Designing an antibody against a bacterial SH3 domain protein

Our target is a bacterial SH3 domain protein from Rhodobacterales, or possibly one domain of it. The site spans several strands and their neighbouring loops, and mixes hydrophobic and charged side chains.

Here is the target sequence: MRRSFVTFLALGALAGCVSLGSPTVVRNTGAELLKLRAGPGLGYNVILGLPDGTRLVRRDCVTEVGQLWCRVSLADAPTITGYVAEDYLSD

We start from this antibody Fv, with heavy and light variable domains: VH: QVQLVQSGAEVKKPGASVKVSCKASGYTFTFSIIHWVRQAPGQGLEWMGWIFPLLGITNYTQMFQGRVTMTRDTSISTAYMEVSRLRSDDTAVYYCARLNVSGEKHEYLDVWGKGTTVTVSS VL: QSALTQPPSASGSPGQSVTISCTGTSSDIGGYNHVSWYQQHPGKAPKLMIYEVSKRPSGVPDRFSGSKSGNTASLTVSGLQAEDEADYYCSSRTGTRPFVFGGGTKLTVL

A model of the two together, with the target as the first chain:
Amino acid sequence: MRRSFVTFLALGALAGCVSLGSPTVVRNTGAELLKLRAGPGLGYNVILGLPDGTRLVRRDCVTEVGQLWCRVSLADAPTITGYVAEDYLSD
Amino acid sequence: QVQLVQSGAEVKKPGASVKVSCKASGYTFTFSIIHWVRQAPGQGLEWMGWIFPLLGITNYTQMFQGRVTMTRDTSISTAYMEVSRLRSDDTAVYYCARLNVSGEKHEYLDVWGKGTTVTVSS
Amino acid sequence: QSALTQPPSASGSPGQSVTISCTGTSSDIGGYNHVSWYQQHPGKAPKLMIYEVSKRPSGVPDRFSGSKSGNTASLTVSGLQAEDEADYYCSSRTGTRPFVFGGGTKLTVL
Repeated sequence: MRRSFVTFLALGALAGCVSLGSPTVVRNTGAELLKLRAGPGLGYNVILGLPDGTRLVRRDCVTEVGQLWCRVSLADAPTITGYVAEDYLSD
Repeated sequence: QVQLVQSGAEVKKPGASVKVSCKASGYTFTFSIIHWVRQAPGQGLEWMGWIFPLLGITNYTQMFQGRVTMTRDTSISTAYMEVSRLRSDDTAVYYCARLNVSGEKHEYLDVWGKGTTVTVSS
Repeated sequence: QSALTQPPSASGSPGQSVTISCTGTSSDIGGYNHVSWYQQHPGKAPKLMIYEVSKRPSGVPDRFSGSKSGNTASLTVSGLQAEDEADYYCSSRTGTRPFVFGGGTKLTVL
């Protein structure tokens, strides 16, 4: 039954497909929203605000002016993408 | 023109439920959090909670825990707020309001519905 | 009790200036620049007058101004007019809540 667990091949294929990013969740924003921005920094336009518990896929991160910014997409709406401050992302 | 249009006045008996609607137009409904705020007769504004329409994530004040449910239907750009097990002190005007998160790092309620009067009487 | 303290009433004559205070703590007004002021006429929905302590939305006259010092925010209405008679609510965020409201101030134009 080793080959009949296509589930492992499907999980491996999903892992290969999702190796382009890692799951994360918005945390510790308090009563504010984590701003999803068009670019890495406070000077870029806000696209929308993300409450705690929003599931994201974290891609690459860059440092701008001493702050770490990560490119993300919304797990449940993957075409919505932008940059967030890394400080508010889980593990 | 950005608008929030609320459902009409309701008269309810204690123990019943009420569901208030808030239909949005003139902006991307799913991108802005909707807050619900109520005001009892002669009283101040009382924050109840919010819903993020894109994902259906909610946050309620502890006072309404277990009695309030906020939902939405994104296909008709409408948010809903339901209070169950109504009491006479739930008599109030219930407002929906849009949270603005502009390009600056601040948040404020820039557009309000006209309010829905809910009267709870035996 | 509301988290933010406002005087229950204020008054002034047409053409005068009136200042309404809103006192909180270092955990709300003192710690954040999220002070907003809402005007509410009887039977109407609240209307945003001031956001981010001192900014006016489009369409709000410049005789409405806001400021803060320490843990106290202030709304000043200069050139007082009859239509300014209303209830005024301040709001701020805290570390745990996006909005806490003051108890409201009834402004009477004499």

Numbering is sequential along each chain and follows no antibody convention. At the start, the heavy chain covers target Leu33, Lys35, Leu48, Pro51, Thr54 and Ile80, while the light chain meets target Ala31 and Glu32. Nothing here is measured in a lab: the structures are computed, and each effect is judged from the predicted interface.

The first variant changes heavy phenylalanine 31 to valine and light arginine 93 to tyrosine. The phenylalanine rests on target Leu48 and Ile80, while the arginine lies against target Ala31 and forms a salt bridge with Glu32. Predicted binding is far worse. No reliable pose emerges, so we can only suspect that losing hydrophobic bulk, a charge pair or both is responsible.

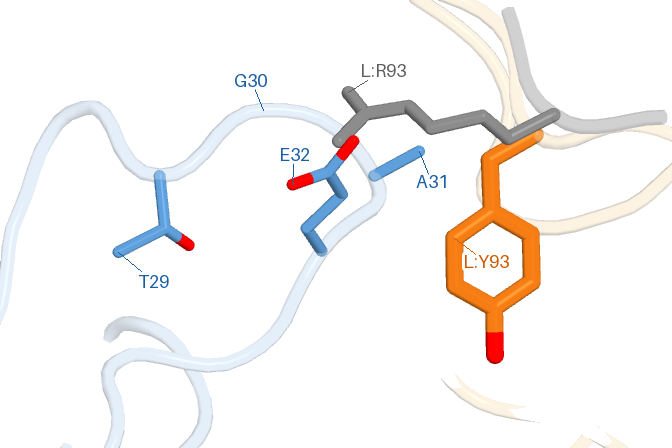
Light arginine 93 to tyrosine beside target Ala31 and Glu32, with the old side chain in gray, the new one in orange and target residues in blue. The close-ups each come from a single predicted structure, whose polar contacts are dashed; the text goes by what most predictions agree on, which may be fewer bonds.

Next come heavy lysine 105 to phenylalanine and heavy glutamate 107 to threonine. The lysine grazes target Glu32, Lys35 and Leu42. The glutamate pairs with target Lys35, contacts Leu33 and hydrogen bonds to its backbone. This variant ranks lower. The new ring remains peripheral and the threonine makes no lasting contact, so the lost polar interactions are a plausible cause.

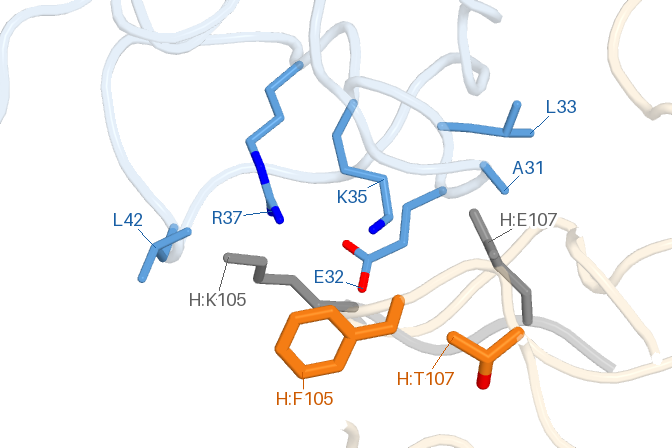
Heavy glutamate 107 to threonine and lysine 105 to phenylalanine, with target Glu32, Leu33 and Lys35.

Now take heavy valine 101 to phenylalanine and light proline 98 to valine. The original residues touch target Lys35 and Ala31, respectively. The modelled interface deteriorates. The phenylalanine spreads across target Leu33, Lys35, Val46, Leu48 and Gly49, but light Val98 loses contact. Either the ring fits awkwardly or the rigid proline may have helped shape its loop.

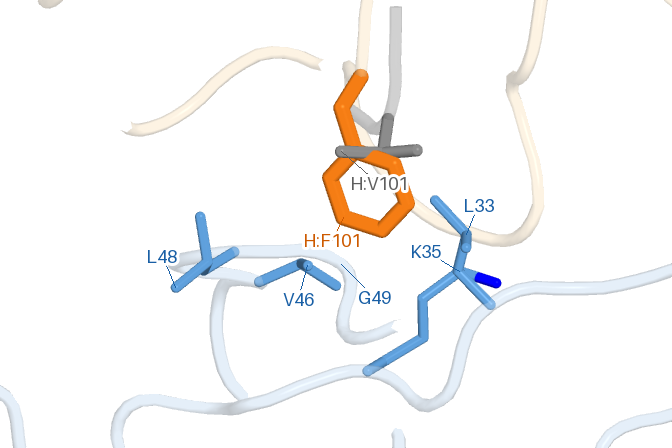
Heavy valine 101 to phenylalanine among target Leu33, Lys35, Val46, Leu48 and Gly49.

Another variant combines heavy leucine 55 to glutamine with light arginine 97 to leucine. The old leucine sits on target Thr54, and the arginine only brushes target Ala31. The pair is predicted to strengthen binding, and both mutations enter the best design so far. Heavy Gln55 contacts target Thr54, Arg55 and Asp76, hydrogen bonding to the Arg55 backbone and to Asp76. Heavy Ile33 and Ile57 also gain packing, while light Leu97 stays marginal. An amide can satisfy polar groups that leucine cannot, which probably helps, although neither mutation is tested alone.

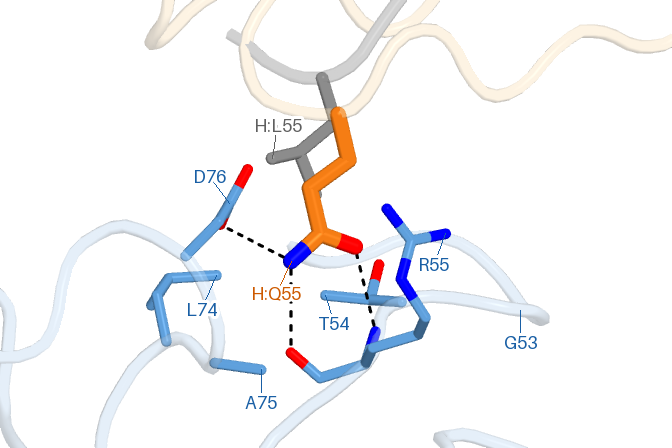
Heavy leucine 55 to glutamine beside target Thr54, Arg55 and Asp76.

On that background come heavy glutamine 55 to tryptophan and light glycine 95 to alanine. The glutamine makes the hydrogen bonds just described, and the glycine lightly touches target Gly30 and Ala31. The variant ranks far lower, with no dependable pose. Tryptophan may be too bulky to replace the amide, and alanine may restrict a backbone that needs glycine's freedom.

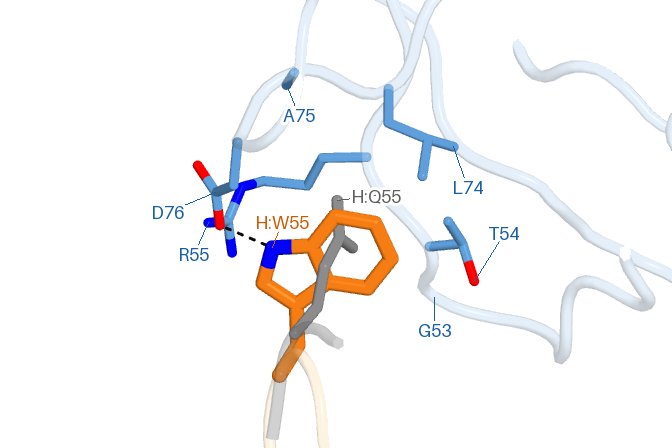
Heavy glutamine 55 to tryptophan near target Thr54, Arg55 and Asp76.

Consider heavy phenylalanine 52 to asparagine with light arginine 93 to tryptophan. The phenylalanine lies over target Leu48 and Pro51, and the arginine still touches target Ala31 and pairs with Glu32. Predicted binding weakens sharply, and the antibody cannot be placed with confidence. Putting a small polar group on a hydrophobic patch could be costly, as could removing the charge.

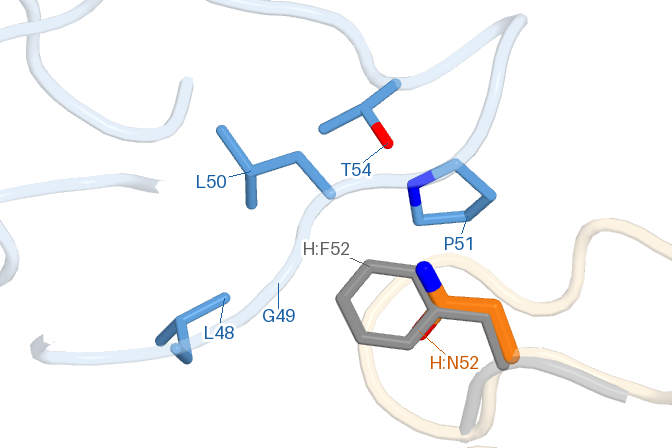
Heavy phenylalanine 52 to asparagine, laid onto the earlier design's pose, with target Leu48 and Pro51.

In the light chain, we turn to histidine 34 to arginine and threonine 96 to tyrosine. At this stage the histidine just reaches target Glu32, and the threonine just reaches target Ala31. The modelled interface improves, making this the best design so far, and both mutations carry forward. Light Tyr96 rests on target Gly30 and hydrogen bonds to Asp52, while light Arg34 only skims target Ala31. Tyrosine's reach and hydroxyl plausibly help, but the effect belongs to the pair. Contacts also shift around target Lys35: heavy Glu104 gains a backbone hydrogen bond to it, heavy His106 settles against it and target Leu33, and heavy Glu107 loses its salt bridge.

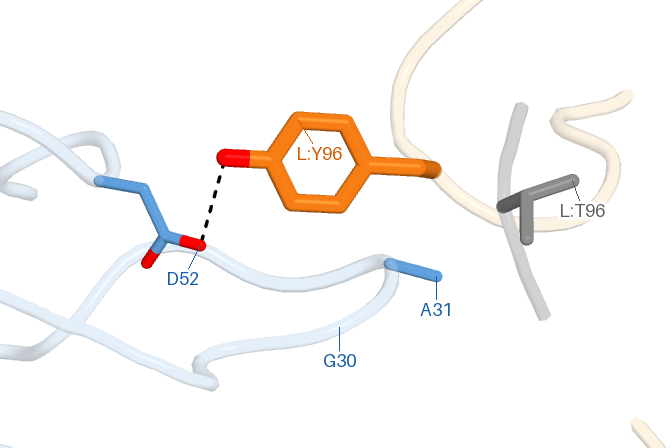
Light threonine 96 to tyrosine with target Gly30, Ala31 and Asp52.

The next pair is heavy glutamine 55 to leucine and light glycine 95 to serine. The glutamine bonds to target Arg55 and Asp76, and the glycine borders target Gly30 and Ala31. This design is predicted to bind far worse. The leucine scarcely reaches target Thr54 and Asp76, and the serine finds no steady partner. The missing hydrogen bonds likely matter, though replacing glycine may contribute.

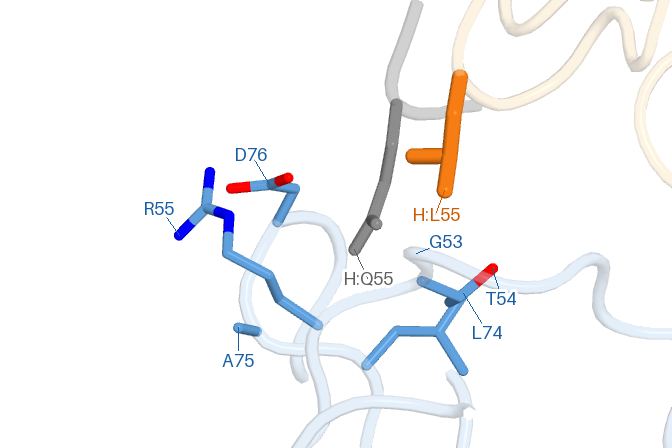
Heavy glutamine 55 to leucine beside target Thr54, Arg55 and Asp76.

What about heavy phenylalanine 52 to tyrosine with heavy glutamine 55 to tryptophan? These share a loop, the first covering target Leu48 and Pro51, the second target Thr54, Arg55 and Asp76. The ranking falls steeply, and no trustworthy pose remains. A hydroxyl may be unwelcome on the hydrophobic patch, and tryptophan cannot reproduce the amide's bonding pattern.

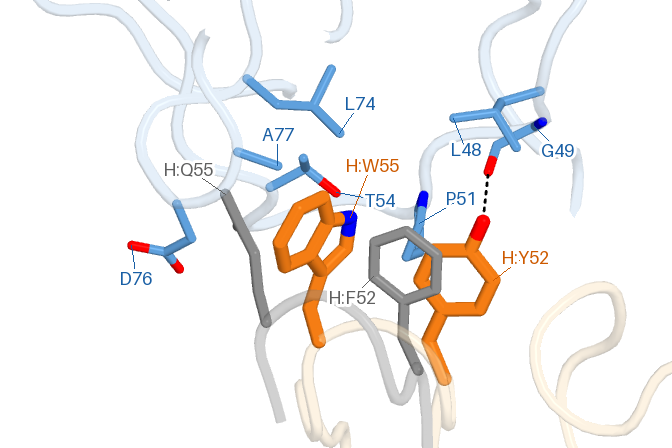
Heavy glutamine 55 to tryptophan and phenylalanine 52 to tyrosine, with target Leu48, Pro51, Thr54 and Asp76.

Heavy glutamine 55 to tryptophan also comes paired with heavy glutamate 104 to tryptophan. The glutamine holds target Arg55 and Asp76, while the glutamate has a backbone hydrogen bond to target Lys35 and a salt bridge with Arg37. The modelled interface deteriorates greatly. The pose is too uncertain to read, but large rings may disrupt both polar attachments.

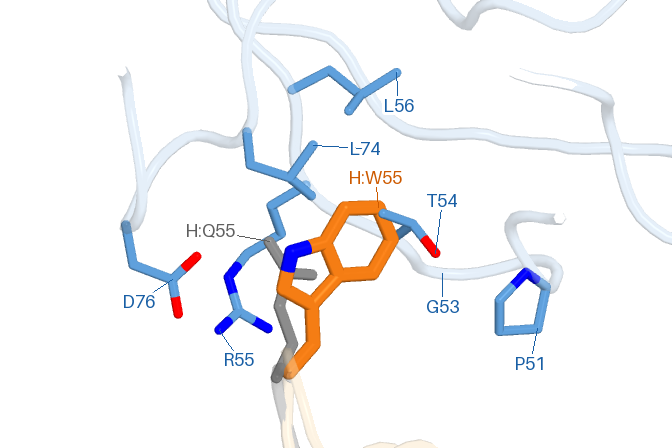
Heavy glutamine 55 to tryptophan, laid onto the earlier design's pose, near target Thr54, Arg55 and Asp76.

Then we have heavy phenylalanine 31 to valine and heavy phenylalanine 52 to tyrosine. Both original rings touch target Leu48, with the first also on Ile80 and the second on Pro51. The variant ranks far lower and yields no convincing pose. Disturbed packing around target Leu48 is a reasonable guess.

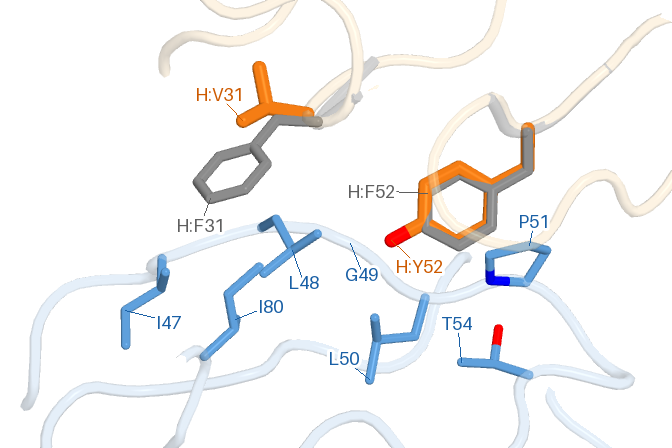
Heavy phenylalanine 52 to tyrosine and phenylalanine 31 to valine, laid onto the earlier design's pose, with target Leu48, Pro51 and Ile80.

Light arginine 34 to glycine and light glycine 95 to methionine alter two residues that graze target Ala31, the latter also Gly30. Binding is predicted to weaken greatly. Neither replacement holds a contact. Farther away, heavy Phe52 loses target Leu48 and heavy Glu104 loses its bonds to target Lys35 and Arg37, though its neighbours gain contacts. The local contacts explain little, so an indirect change in loop shape is possible.

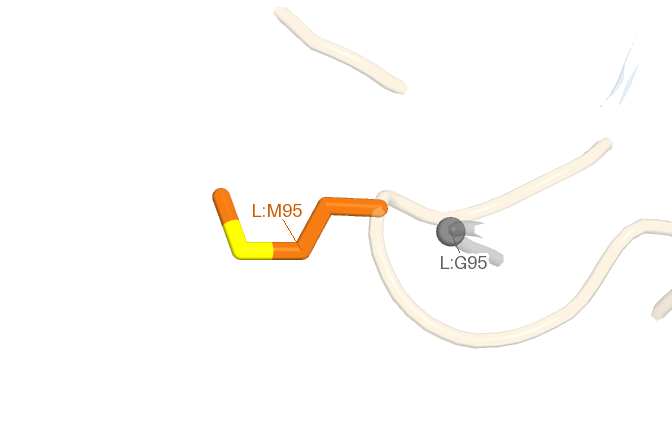
Light glycine 95 to methionine, with no target residue close enough to be drawn.

Now come heavy glutamine 55 to serine and heavy glutamate 104 to isoleucine. The glutamine bonds to target Arg55 and Asp76, the glutamate to target Lys35 and Arg37. Predicted binding is much worse. The serine only brushes target Asp76, the isoleucine only brushes target Lys35, and heavy His106 loses its packing. Serine is polar but probably too short, and isoleucine cannot form a salt bridge.

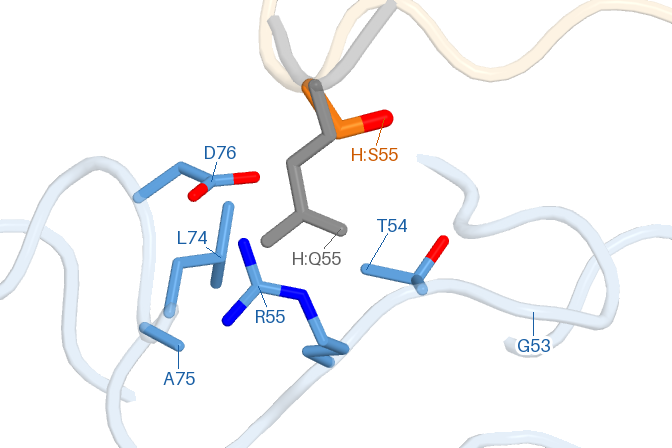
Heavy glutamine 55 to serine beside target Thr54, Arg55 and Asp76.

Take heavy isoleucine 33 to methionine with heavy phenylalanine 52 to leucine. The isoleucine contacts target Leu33 and Pro51, and the phenylalanine target Leu48 and Pro51. This pair ranks far lower, without a reliable pose. Both replacements are hydrophobic, which suggests that shape matters here too.

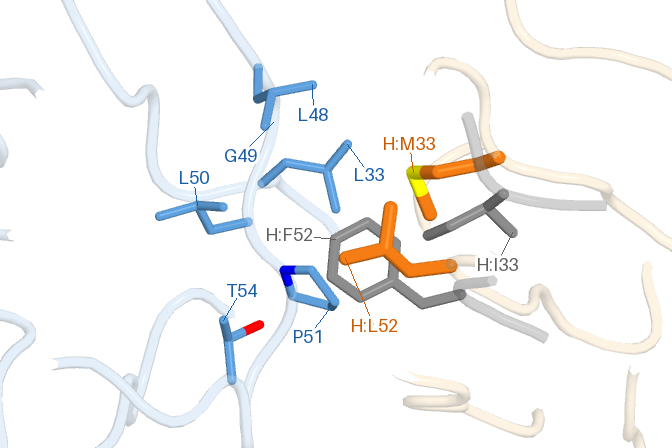
Heavy phenylalanine 52 to leucine and isoleucine 33 to methionine, with target Leu33, Leu48 and Pro51.

Another variant makes heavy phenylalanine 52 to tryptophan and heavy histidine 106 to isoleucine its mutations. The phenylalanine covers target Leu48 and Pro51, the histidine target Leu33 and Lys35. The modelled interface deteriorates sharply. Tryptophan keeps the old contacts and adds target Leu50, Thr54 and Leu74, but isoleucine retains only target Leu33, and heavy Glu104 loses its backbone hydrogen bond. A looser hold on target Lys35 may outweigh the broader packing, or the larger ring may fit poorly.

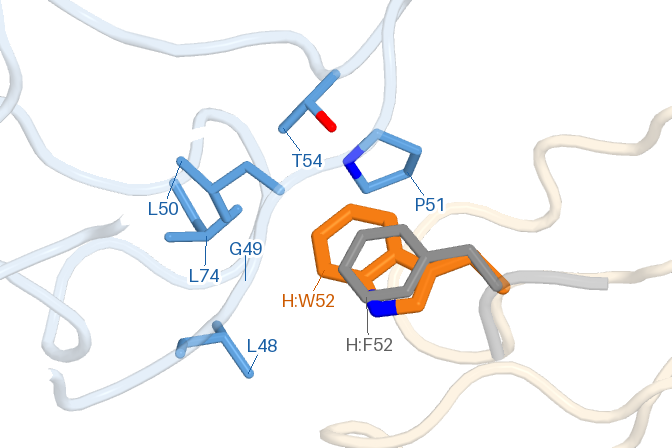
Heavy phenylalanine 52 to tryptophan among target Leu48, Leu50, Pro51, Thr54 and Leu74.

Next are heavy glutamate 104 to leucine and light arginine 93 to lysine. The glutamate engages target Lys35 and Arg37, and the arginine now hydrogen bonds to the backbone of target Ala31. The variant is predicted to bind worse. Lysine preserves that bond, whereas leucine makes only glancing contacts. Heavy Glu107 regains its salt bridge, but heavy His106 and light Tyr96 lose packing. Losing the bonds from heavy Glu104 seems the likelier cause.

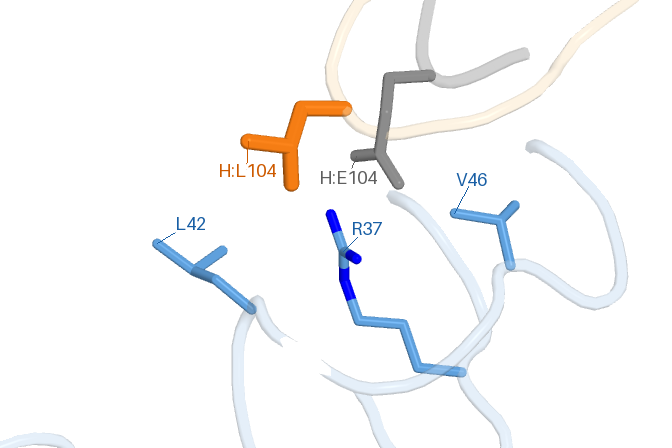
Heavy glutamate 104 to leucine near target Arg37, Leu42 and Val46.

Consider also heavy phenylalanine 31 to valine with heavy leucine 54 to phenylalanine. The original ring spans target Leu48 and Ile80, and the leucine touches target Leu74. The design ranks far lower. Valine keeps only target Leu48, while the new ring meets target Leu74 and Ala77. Heavy Phe52 and His106 lose contacts too, suggesting that the added ring cannot make up for the one removed.

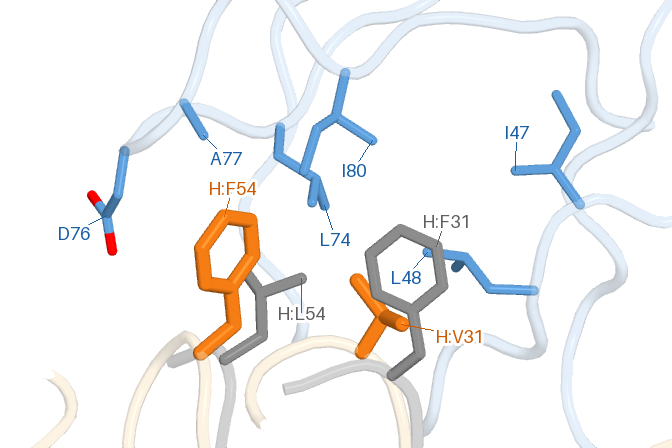
Heavy leucine 54 to phenylalanine and phenylalanine 31 to valine, with target Leu48, Leu74, Ala77 and Ile80.

The best design overall carries heavy leucine 55 to glutamine, together with light histidine 34 to arginine, threonine 96 to tyrosine and arginine 97 to leucine. It is predicted to bind far better than the start, with moderate confidence in the modelled interface.

Its sequence is: VH: QVQLVQSGAEVKKPGASVKVSCKASGYTFTFSIIHWVRQAPGQGLEWMGWIFPLQGITNYTQMFQGRVTMTRDTSISTAYMEVSRLRSDDTAVYYCARLNVSGEKHEYLDVWGKGTTVTVSS VL: QSALTQPPSASGSPGQSVTISCTGTSSDIGGYNRVSWYQQHPGKAPKLMIYEVSKRPSGVPDRFSGSKSGNTASLTVSGLQAEDEADYYCSSRTGYLPFVFGGGTKLTVL

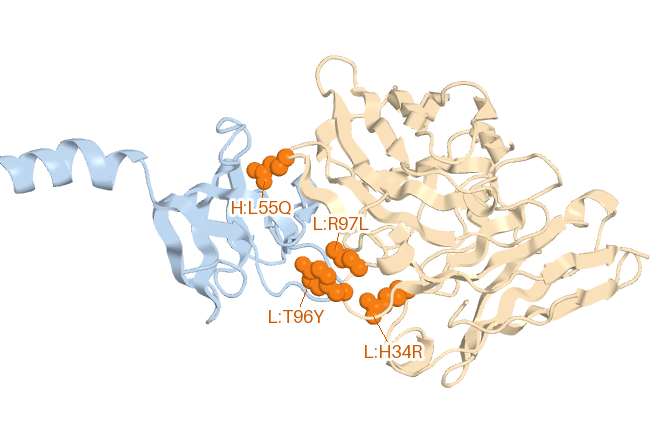
The whole final complex, with the target in pale blue, the binder in pale orange and side chains that differ from the start as orange spheres.

So what does this target want? Every mutation comes with a partner, so preferences at single positions are inferences. The predictions favor a closely fitted hydrophobic centre: phenylalanines at heavy 31 and 52 around target Leu48, heavy Ile33 and Trp50 against target Pro51, and heavy Leu54 on target Leu74.

Around that centre, they favor polar side chains long enough to reach their partners. Heavy Gln55 bonds to the target Arg55 backbone and Asp76, heavy Glu104 and His106 engage the stretch from target Leu33 to Arg37, and light Tyr96 reaches target Asp52. Light 93 supplies a flexible hydrogen bond donor for the target Ala31 backbone.

The predictions disfavor designs that shrink heavy Phe31, reshape heavy Phe52, replace the amide at heavy 55, make heavy 104 hydrophobic, put a ring at light 93 or add a side chain to light Gly95. They favor keeping the central fit and adding well-placed hydrogen bonds at its edges.